Student: The target is a DUF2835 domain-containing protein from a Gammaproteobacteria bacterium. Its site spans strands and loops that mix nonpolar, polar and charged groups. How can a small helical binder cover the greasy parts without stranding polar groups away from water?

The target sequence is: MANKTYIFALDIDAEAYRRLYAGQVKDVLARATNGQNVRFPASALRCFVSHDGVQGVFEIEVSDDNRLLELRRKNHL

The starting minibinder, 84 residues long, is: SNPYLTPEKVARFYEKLLKKGFSEKEADSLVNALFAAAKIVKKMGLKDPEKIRKALNREFKKFVKKVKISPKKKKLARKILKSN

Backbone model:
């Protein structure tokens, strides 16, 4: 079973994250380094939120049918 | 949307650092320096892409001075950012 991983960065300021969290939109769309778009629930970012919002380089692991398995932060602040 | 530093550019910078022999810890520190620089440049309110690029490179150089890597790697990291 071949899981897939993608690397992307986020730079969502605190105001933008609060709007995303409060809104009807449930998913974040990010562009990975390989040019593919990845989509995942905004709730998956909750543990990465700081006073500056969500910033970092992330790795997402998905199943072969694109189900989210894990979201990891690659850089530490 | 951040016109000063796109997410794709940051992620590409991270991968290029790893390809050039930086450790994950070193690349992590340099990406943190890049985010810190971008935060400063964003406050400047610049609209001209060339002025933004120059300011970003200038501020990045300042934050890189604090990163615990060799002077050669500091210079390489700045070169990688400029070519990114």
């Amino acid at each position: 079973m071949a899981n897939k991983t993608y690397i992307f960065a986020l730079d969502i300021d605190a105001e933008a994250y609060r709007r995303l969290y409060a809104g009807q939109v449930k998913d974040v769309l990010a562009r990975a380094t390989n040019g593919q778009n990845v989509r995942f629930p905004a709730s998956a970012l909750r543990c990465f939120v700081s006073h500056d919002g969500v910033q970092g380089v992330f790795e997402i692991e998905v199943s072969d049918d694109n189900r989210l398995l894990e979201l990891r932060r690659k850089n530490h602040l | 949307s951040n016109p000063y530093l796109t997410p794709e550019k940051v992620a590409r910078f991270y991968e290029k650092l790893l390809k050039k022999g930086f450790s994950e810890k070193e690349a992590d520190s340099l990406v943190n320096a890049l985010f810190a620089a971008a935060k400063i440049v964003k406050k400047m309110g610049l609209k001209d892409p060339e002025k933004i690029r120059k300011a970003l490179n200038r501020e990045f150089k300042k934050f890189v001075k604090k990163v615990k890597i060799s002077p050669k790697k500091k210079k390489l990291a700045r070169k990688i950012l400029k070519s990114n």

Tutor: We can follow that one replacement at a time, comparing each variant with the working design, meaning the best so far. All structures and binding outcomes here come from computation, not measurement. The starting design has no reliable predicted placement on the target.

Student: What does P7F do, in the binder's first helix?

Tutor: It is expected to make a weaker binder, so Pro7 stays. A compact ring gives way to a large aromatic one, but neither version docks reliably, leaving no contacts to explain the loss.

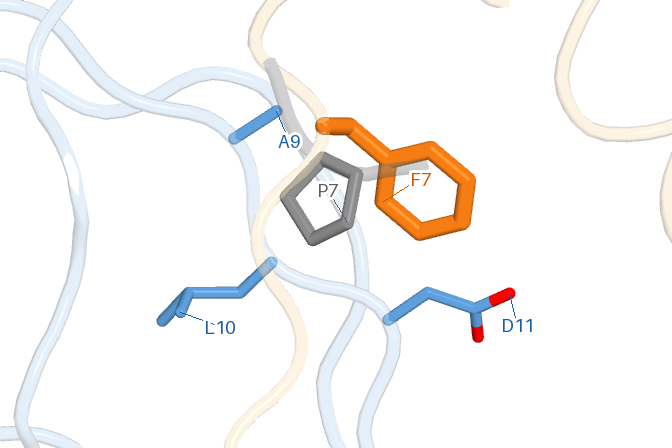
P7F, with the old side chain in gray, the new one in orange, and target Ala9, Leu10 and Asp11 in blue. The close-ups each come from a single predicted structure, whose polar contacts are dashed; the text follows the consensus of the predictions, so the two can differ.

Student: And A11T, a turn further along?

Tutor: This variant is also expected to be a weaker binder. Its placement is uncertain too. Branched threonine generally suits helices less well than alanine, which may contribute.

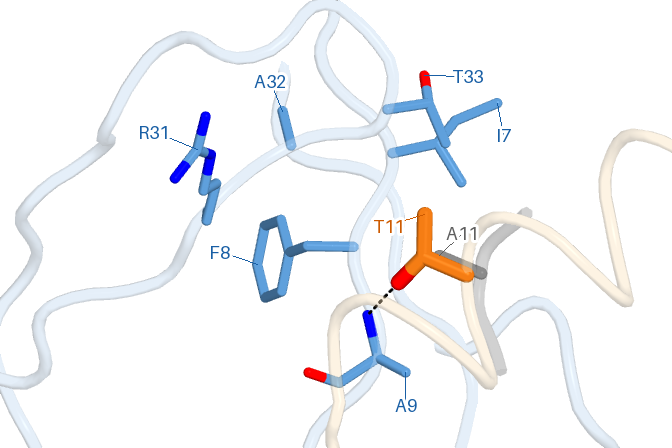
A11T with target Ile7, Phe8, Ala9, Arg31, Ala32 and Thr33.

Student: What about F35E, in the second helix?

Tutor: Predicted binding is about the same, and Phe35 stays. Trading an aromatic ring for an acid is drastic, but with neither version settled on the target, it says little about the position.

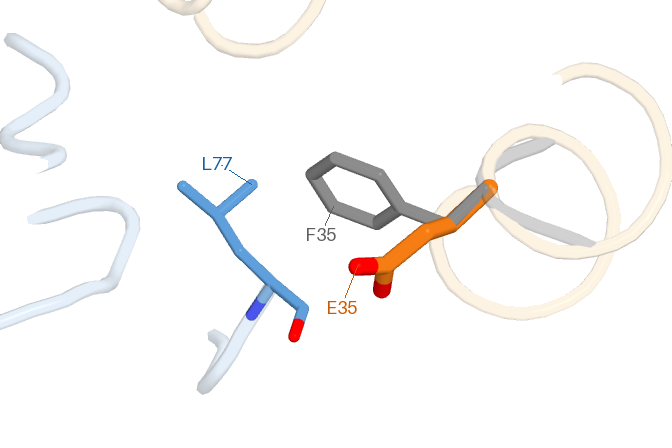
F35E with target Leu77, the old binder laid onto the new pose.

Student: How does K39A fare, in that same helix?

Tutor: A weaker binder is expected. Alanine removes a long, positively charged side chain, so charge might matter here, though there is no dependable pose to show a partner.

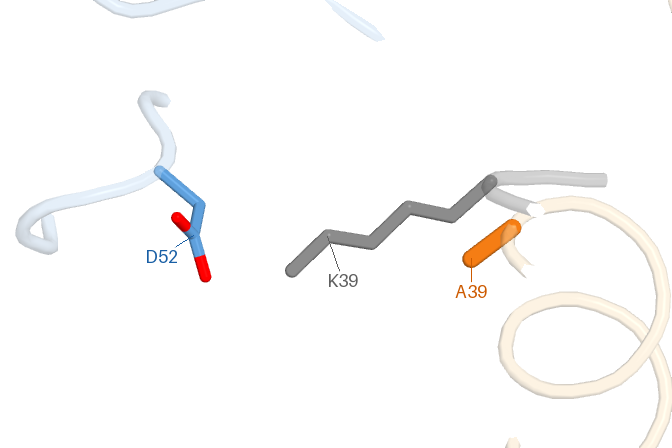
K39A with target Asp52.

Student: Back in the first helix, what comes of E15L?

Tutor: The prediction is a weaker binder, so the starting sequence remains the working design. Swapping this acid for a nonpolar side chain leaves the docking unresolved and the cause unclear.

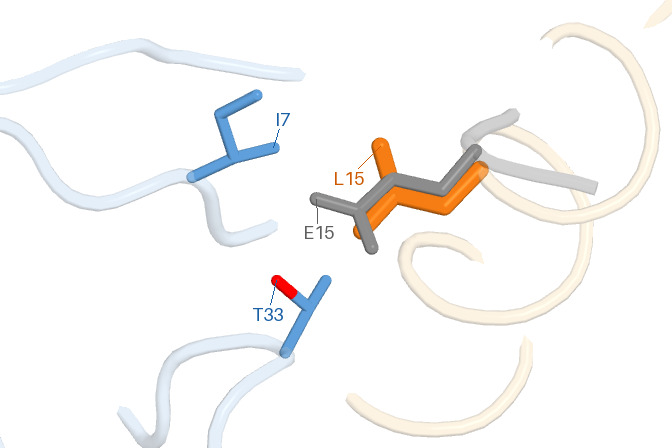
E15L with target Ile7 and Thr33.

Student: And the same swap elsewhere in that helix, E8L?

Tutor: This is expected to be a stronger binder, and it becomes the working design. A credible pose now emerges, with binder Leu8 resting against target Arg31. Arginine has a hydrocarbon stem beneath its charged tip, which may offer leucine a surface to cover.

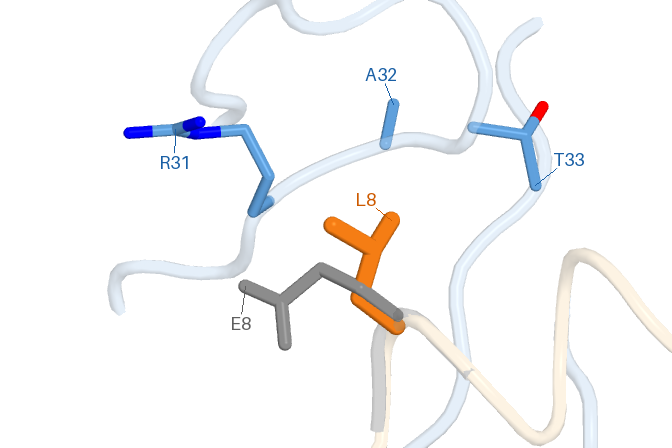
E8L with target Arg31, Ala32 and Thr33.

Student: What does the charge reversal K51E do, in the third helix?

Tutor: Expected binding hardly changes, and Lys51 stays. Neither side chain keeps in touch with the target. Elsewhere, binder Glu15 gains packing against target Ile7, without evident benefit.

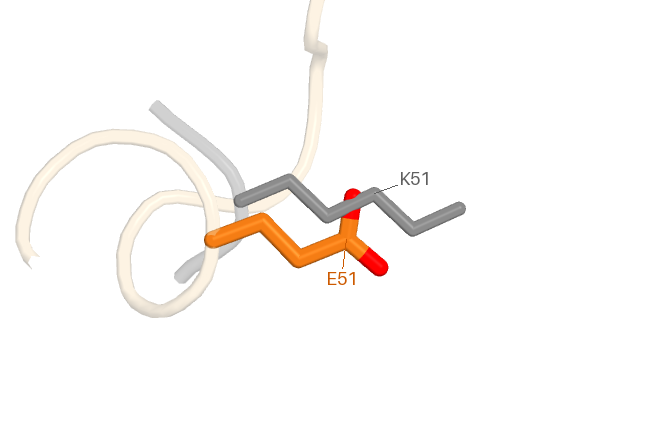
K51E, with no target residue close enough to draw.

Student: With Leu8 in place, what about its neighbour, P7W?

Tutor: It is expected to be a weaker binder. In the working design Pro7 lies against target Ala9, whereas with tryptophan the placement becomes uncertain. The bulky ring probably fits that close approach poorly.

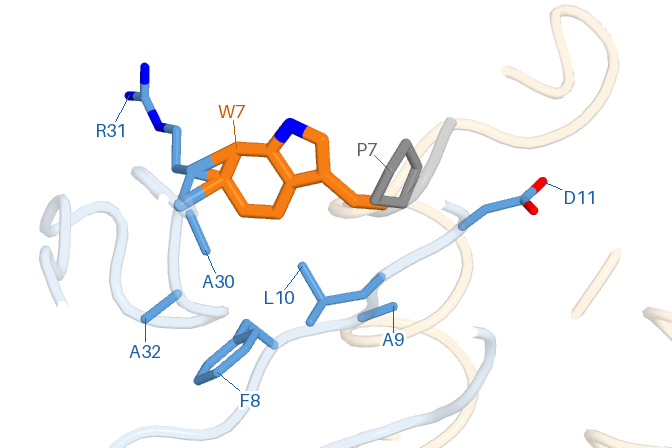
P7W with target residues including Ala9, Leu10 and Arg31.

Student: And S29A, in the second helix?

Tutor: Binding is predicted to be much as before, so Ser29 is retained. Neither serine nor alanine makes a lasting target contact, suggesting that the interface has no use for this hydroxyl.

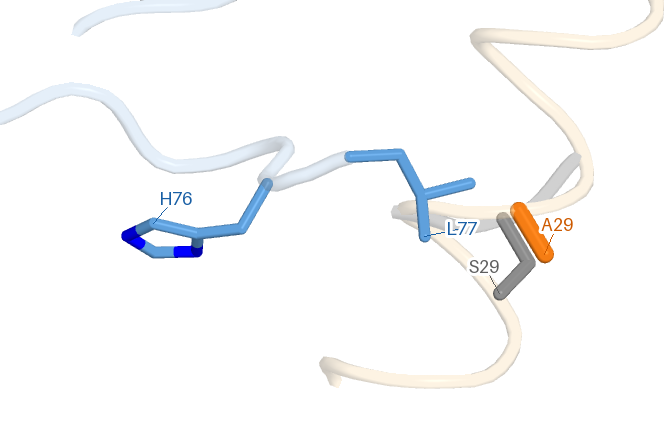
S29A with target His76 and Leu77.

Student: What happens with K39R?

Tutor: The variant is expected to be a comparable binder and is not adopted. Binder Lys39 forms a salt bridge with target Asp52, while arginine instead hydrogen-bonds to target Gln55. One polar interaction may compensate for the other, whereas the earlier alanine could offer neither.

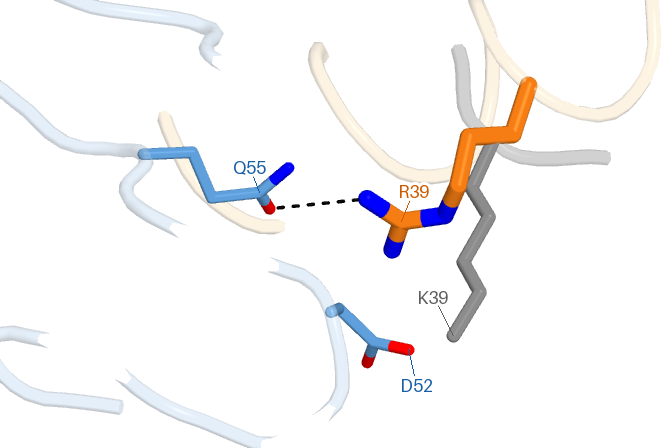
K39R with target Asp52 and Gln55.

Student: How about P7H?

Tutor: A much weaker binder is expected. Proline's fit against target Ala9 gives way to an uncertain pose. Phenylalanine, tryptophan and histidine all lose here, so I infer a preference for proline's compact shape, or its rigidity near the start of the helix.

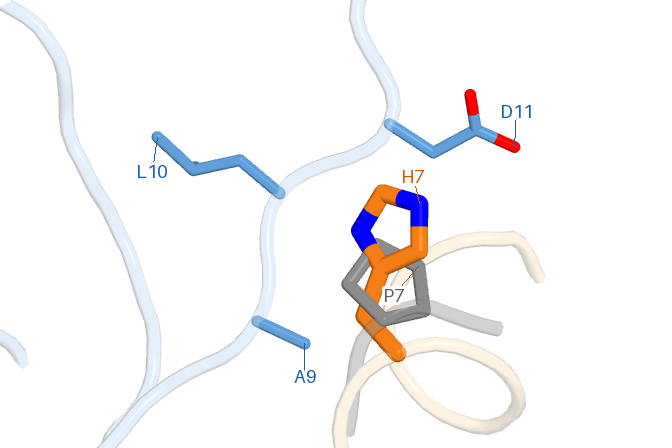
P7H with target Ala9, Leu10 and Asp11.

Student: Further along the first helix, what does Y14E do?

Tutor: It too is expected to be a much weaker binder. Binder Tyr14 leans on target Val57 and Lys74, and with glutamate no reliable docking remains. The ring probably covers valine and the lysine stem in a way an acid cannot, despite lysine's opposite charge.

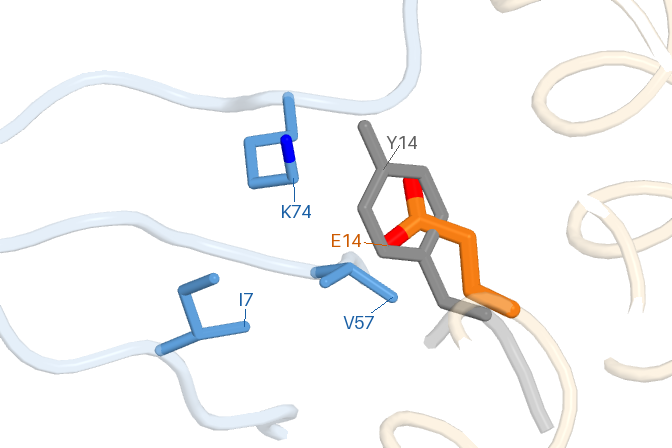
Y14E with target Ile7, Val57 and Lys74.

Student: And A38R, in the second helix?

Tutor: This variant is expected to be a much stronger binder, so Arg38 joins Leu8 in the working design. Alanine has no stable target contact, but arginine reaches target Asp11 and forms a salt bridge. Binder Val31 also gains packing against target Asn75. Length and complementary charge plausibly explain the gain.

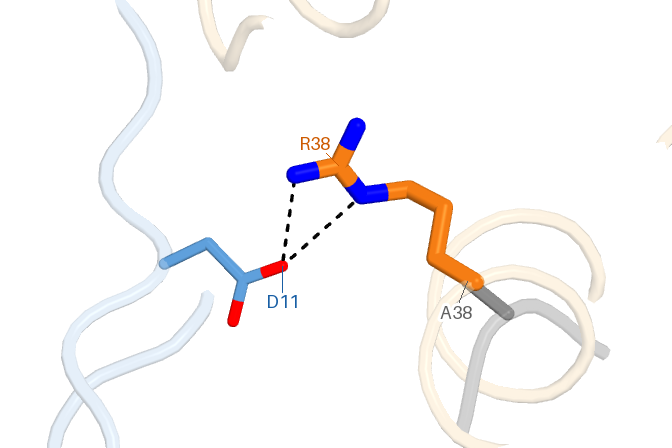
A38R with target Asp11.

Student: What follows from L8F?

Tutor: Predicted binding stays about level, and Leu8 is kept. Phenylalanine touches target Ala32 and Thr33 as well as Arg31, and binder Pro7 picks up target Leu10. However, binder Arg12 loses its hydrogen bond to the backbone of target Thr33, so the changes may cancel.

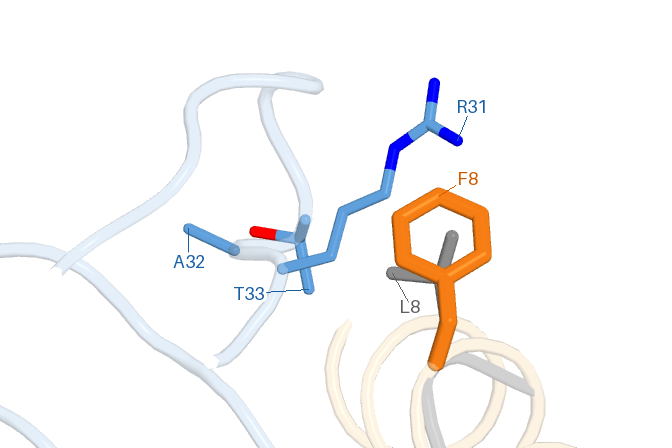
L8F with target Arg31, Ala32 and Thr33.

Student: What about V31P, within the second helix?

Tutor: It is expected to bind about equally well, and Val31 stays. Although proline often disrupts helices, here it preserves valine's packing against target Val57 and Asn75. Binder Glu24 gains a salt bridge to target Lys74, perhaps offsetting the loss of binder Val10's contact with target Ala9 and binder Lys39's bridge to target Asp52.

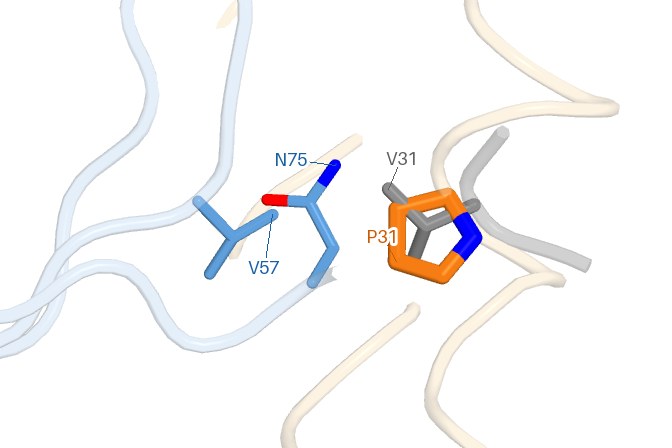
V31P with target Val57 and Asn75.

Student: And F35H, a turn along?

Tutor: The expectation is a much weaker binder. Binder Phe35 spreads across target Asp11, Gln55 and Gly56, while histidine retains only Gln55. The smaller, more polar ring probably covers these strands less well. The indifference to glutamate earlier may reflect a design with no settled interface to lose.

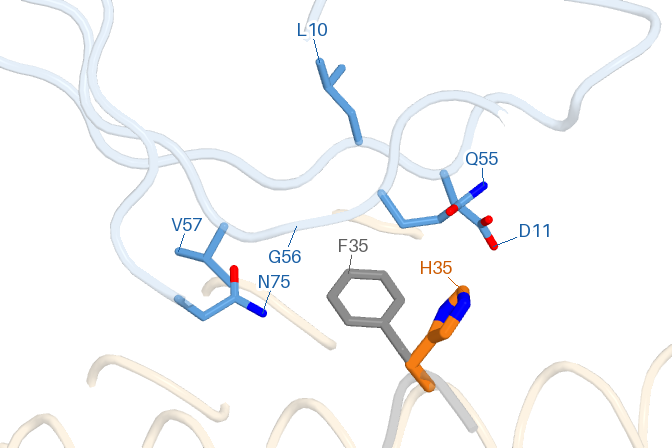
F35H with target residues including Asp11, Gln55 and Gly56.

Student: What does L8K do?

Tutor: It is expected to give a much weaker binder. Leucine's packing against target Arg31 is replaced by an unreliable pose. Repulsion from arginine could contribute, but glutamate also trails leucine while phenylalanine matches it, so a preference for nonpolar surface fits the whole series better.

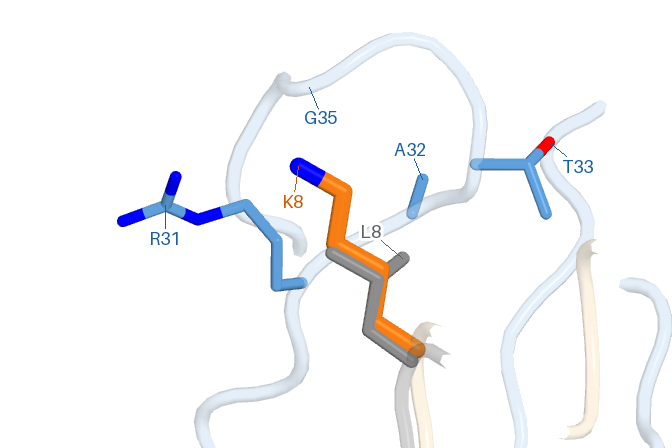
L8K with target Arg31, Ala32, Thr33 and Gly35.

Student: How does D28S fare, in the second helix?

Tutor: A stronger binder is expected, and Ser28 enters the working design. Both aspartate and serine sit against target Asn75 and hydrogen-bond to the backbone of target His76, so the contacts do not explain the gain. Possibly a neutral hydroxyl costs less to withdraw from water than a carboxylate.

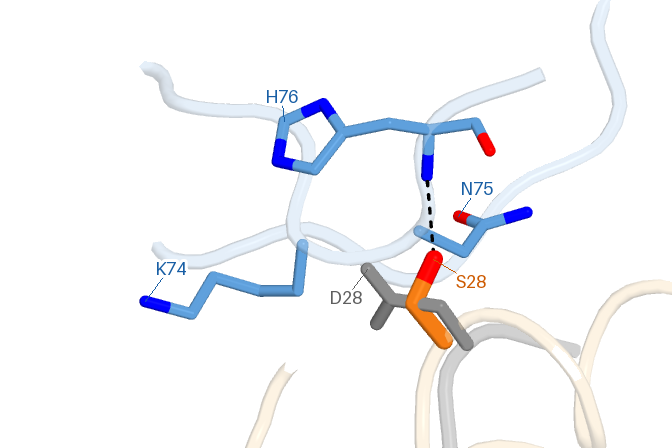
D28S with target Lys74, Asn75 and His76.

Student: And R12Q, in the first helix?

Tutor: No appreciable change in binding is predicted, so Arg12 remains. Arginine packs against target Thr33 and hydrogen-bonds to its backbone, whereas glutamine only grazes it. Binder Leu8 gains contact with that threonine, which may make up the difference.

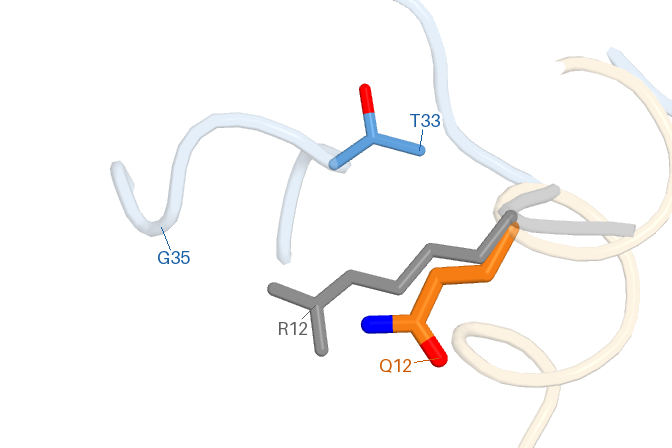
R12Q with target Thr33 and Gly35.

Student: Which design comes out best overall?

Tutor: The one carrying E8L, A38R and D28S. It is expected to be a much stronger binder than the start, and its interface is predicted with confidence.

Its sequence is: SNPYLTPLKVARFYEKLLKKGFSEKEASSLVNALFAARKIVKKMGLKDPEKIRKALNREFKKFVKKVKISPKKKKLARKILKSN

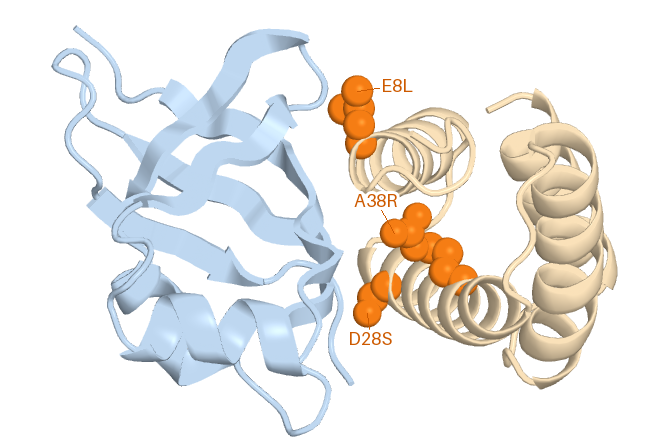
The final complex, with the target in pale blue, the binder in pale orange, and side chains that differ from the start as orange spheres.

Student: So what does this target want from a binder?

Tutor: The predictions favor nonpolar packing from the first two helices, supported by well-placed polar groups. On the first helix, that means compact Pro7 against target Ala9, leucine or phenylalanine at position 8 against target Arg31, and aromatic Tyr14 over target Val57 and Lys74. Small Ala11 fits against target Phe8 and Ala9, and Glu15 hydrogen-bonds to target Thr33, which may explain why their replacements lose ground.

On the second helix, they favor small, neutral Ser28 beside the backbone of target His76, Phe35 across the strands, and positive side chains facing the target's acids: Arg38 at Asp11 and Lys39 at Asp52. Binder Lys42 also pairs with target Asp11, and binder Asn32 hydrogen-bonds to target Asn75 and the His76 backbone, though no variant tests either.

The predictions argue against aromatic rings at binder position 7, charge at 8, an acid at 14, histidine at 35 and trimming 39 to alanine. A charged target residue does not always call for the opposite charge: here the aspartates appear to reward salt bridges, while Arg31 and Lys74 seem to serve well as surfaces to pack against.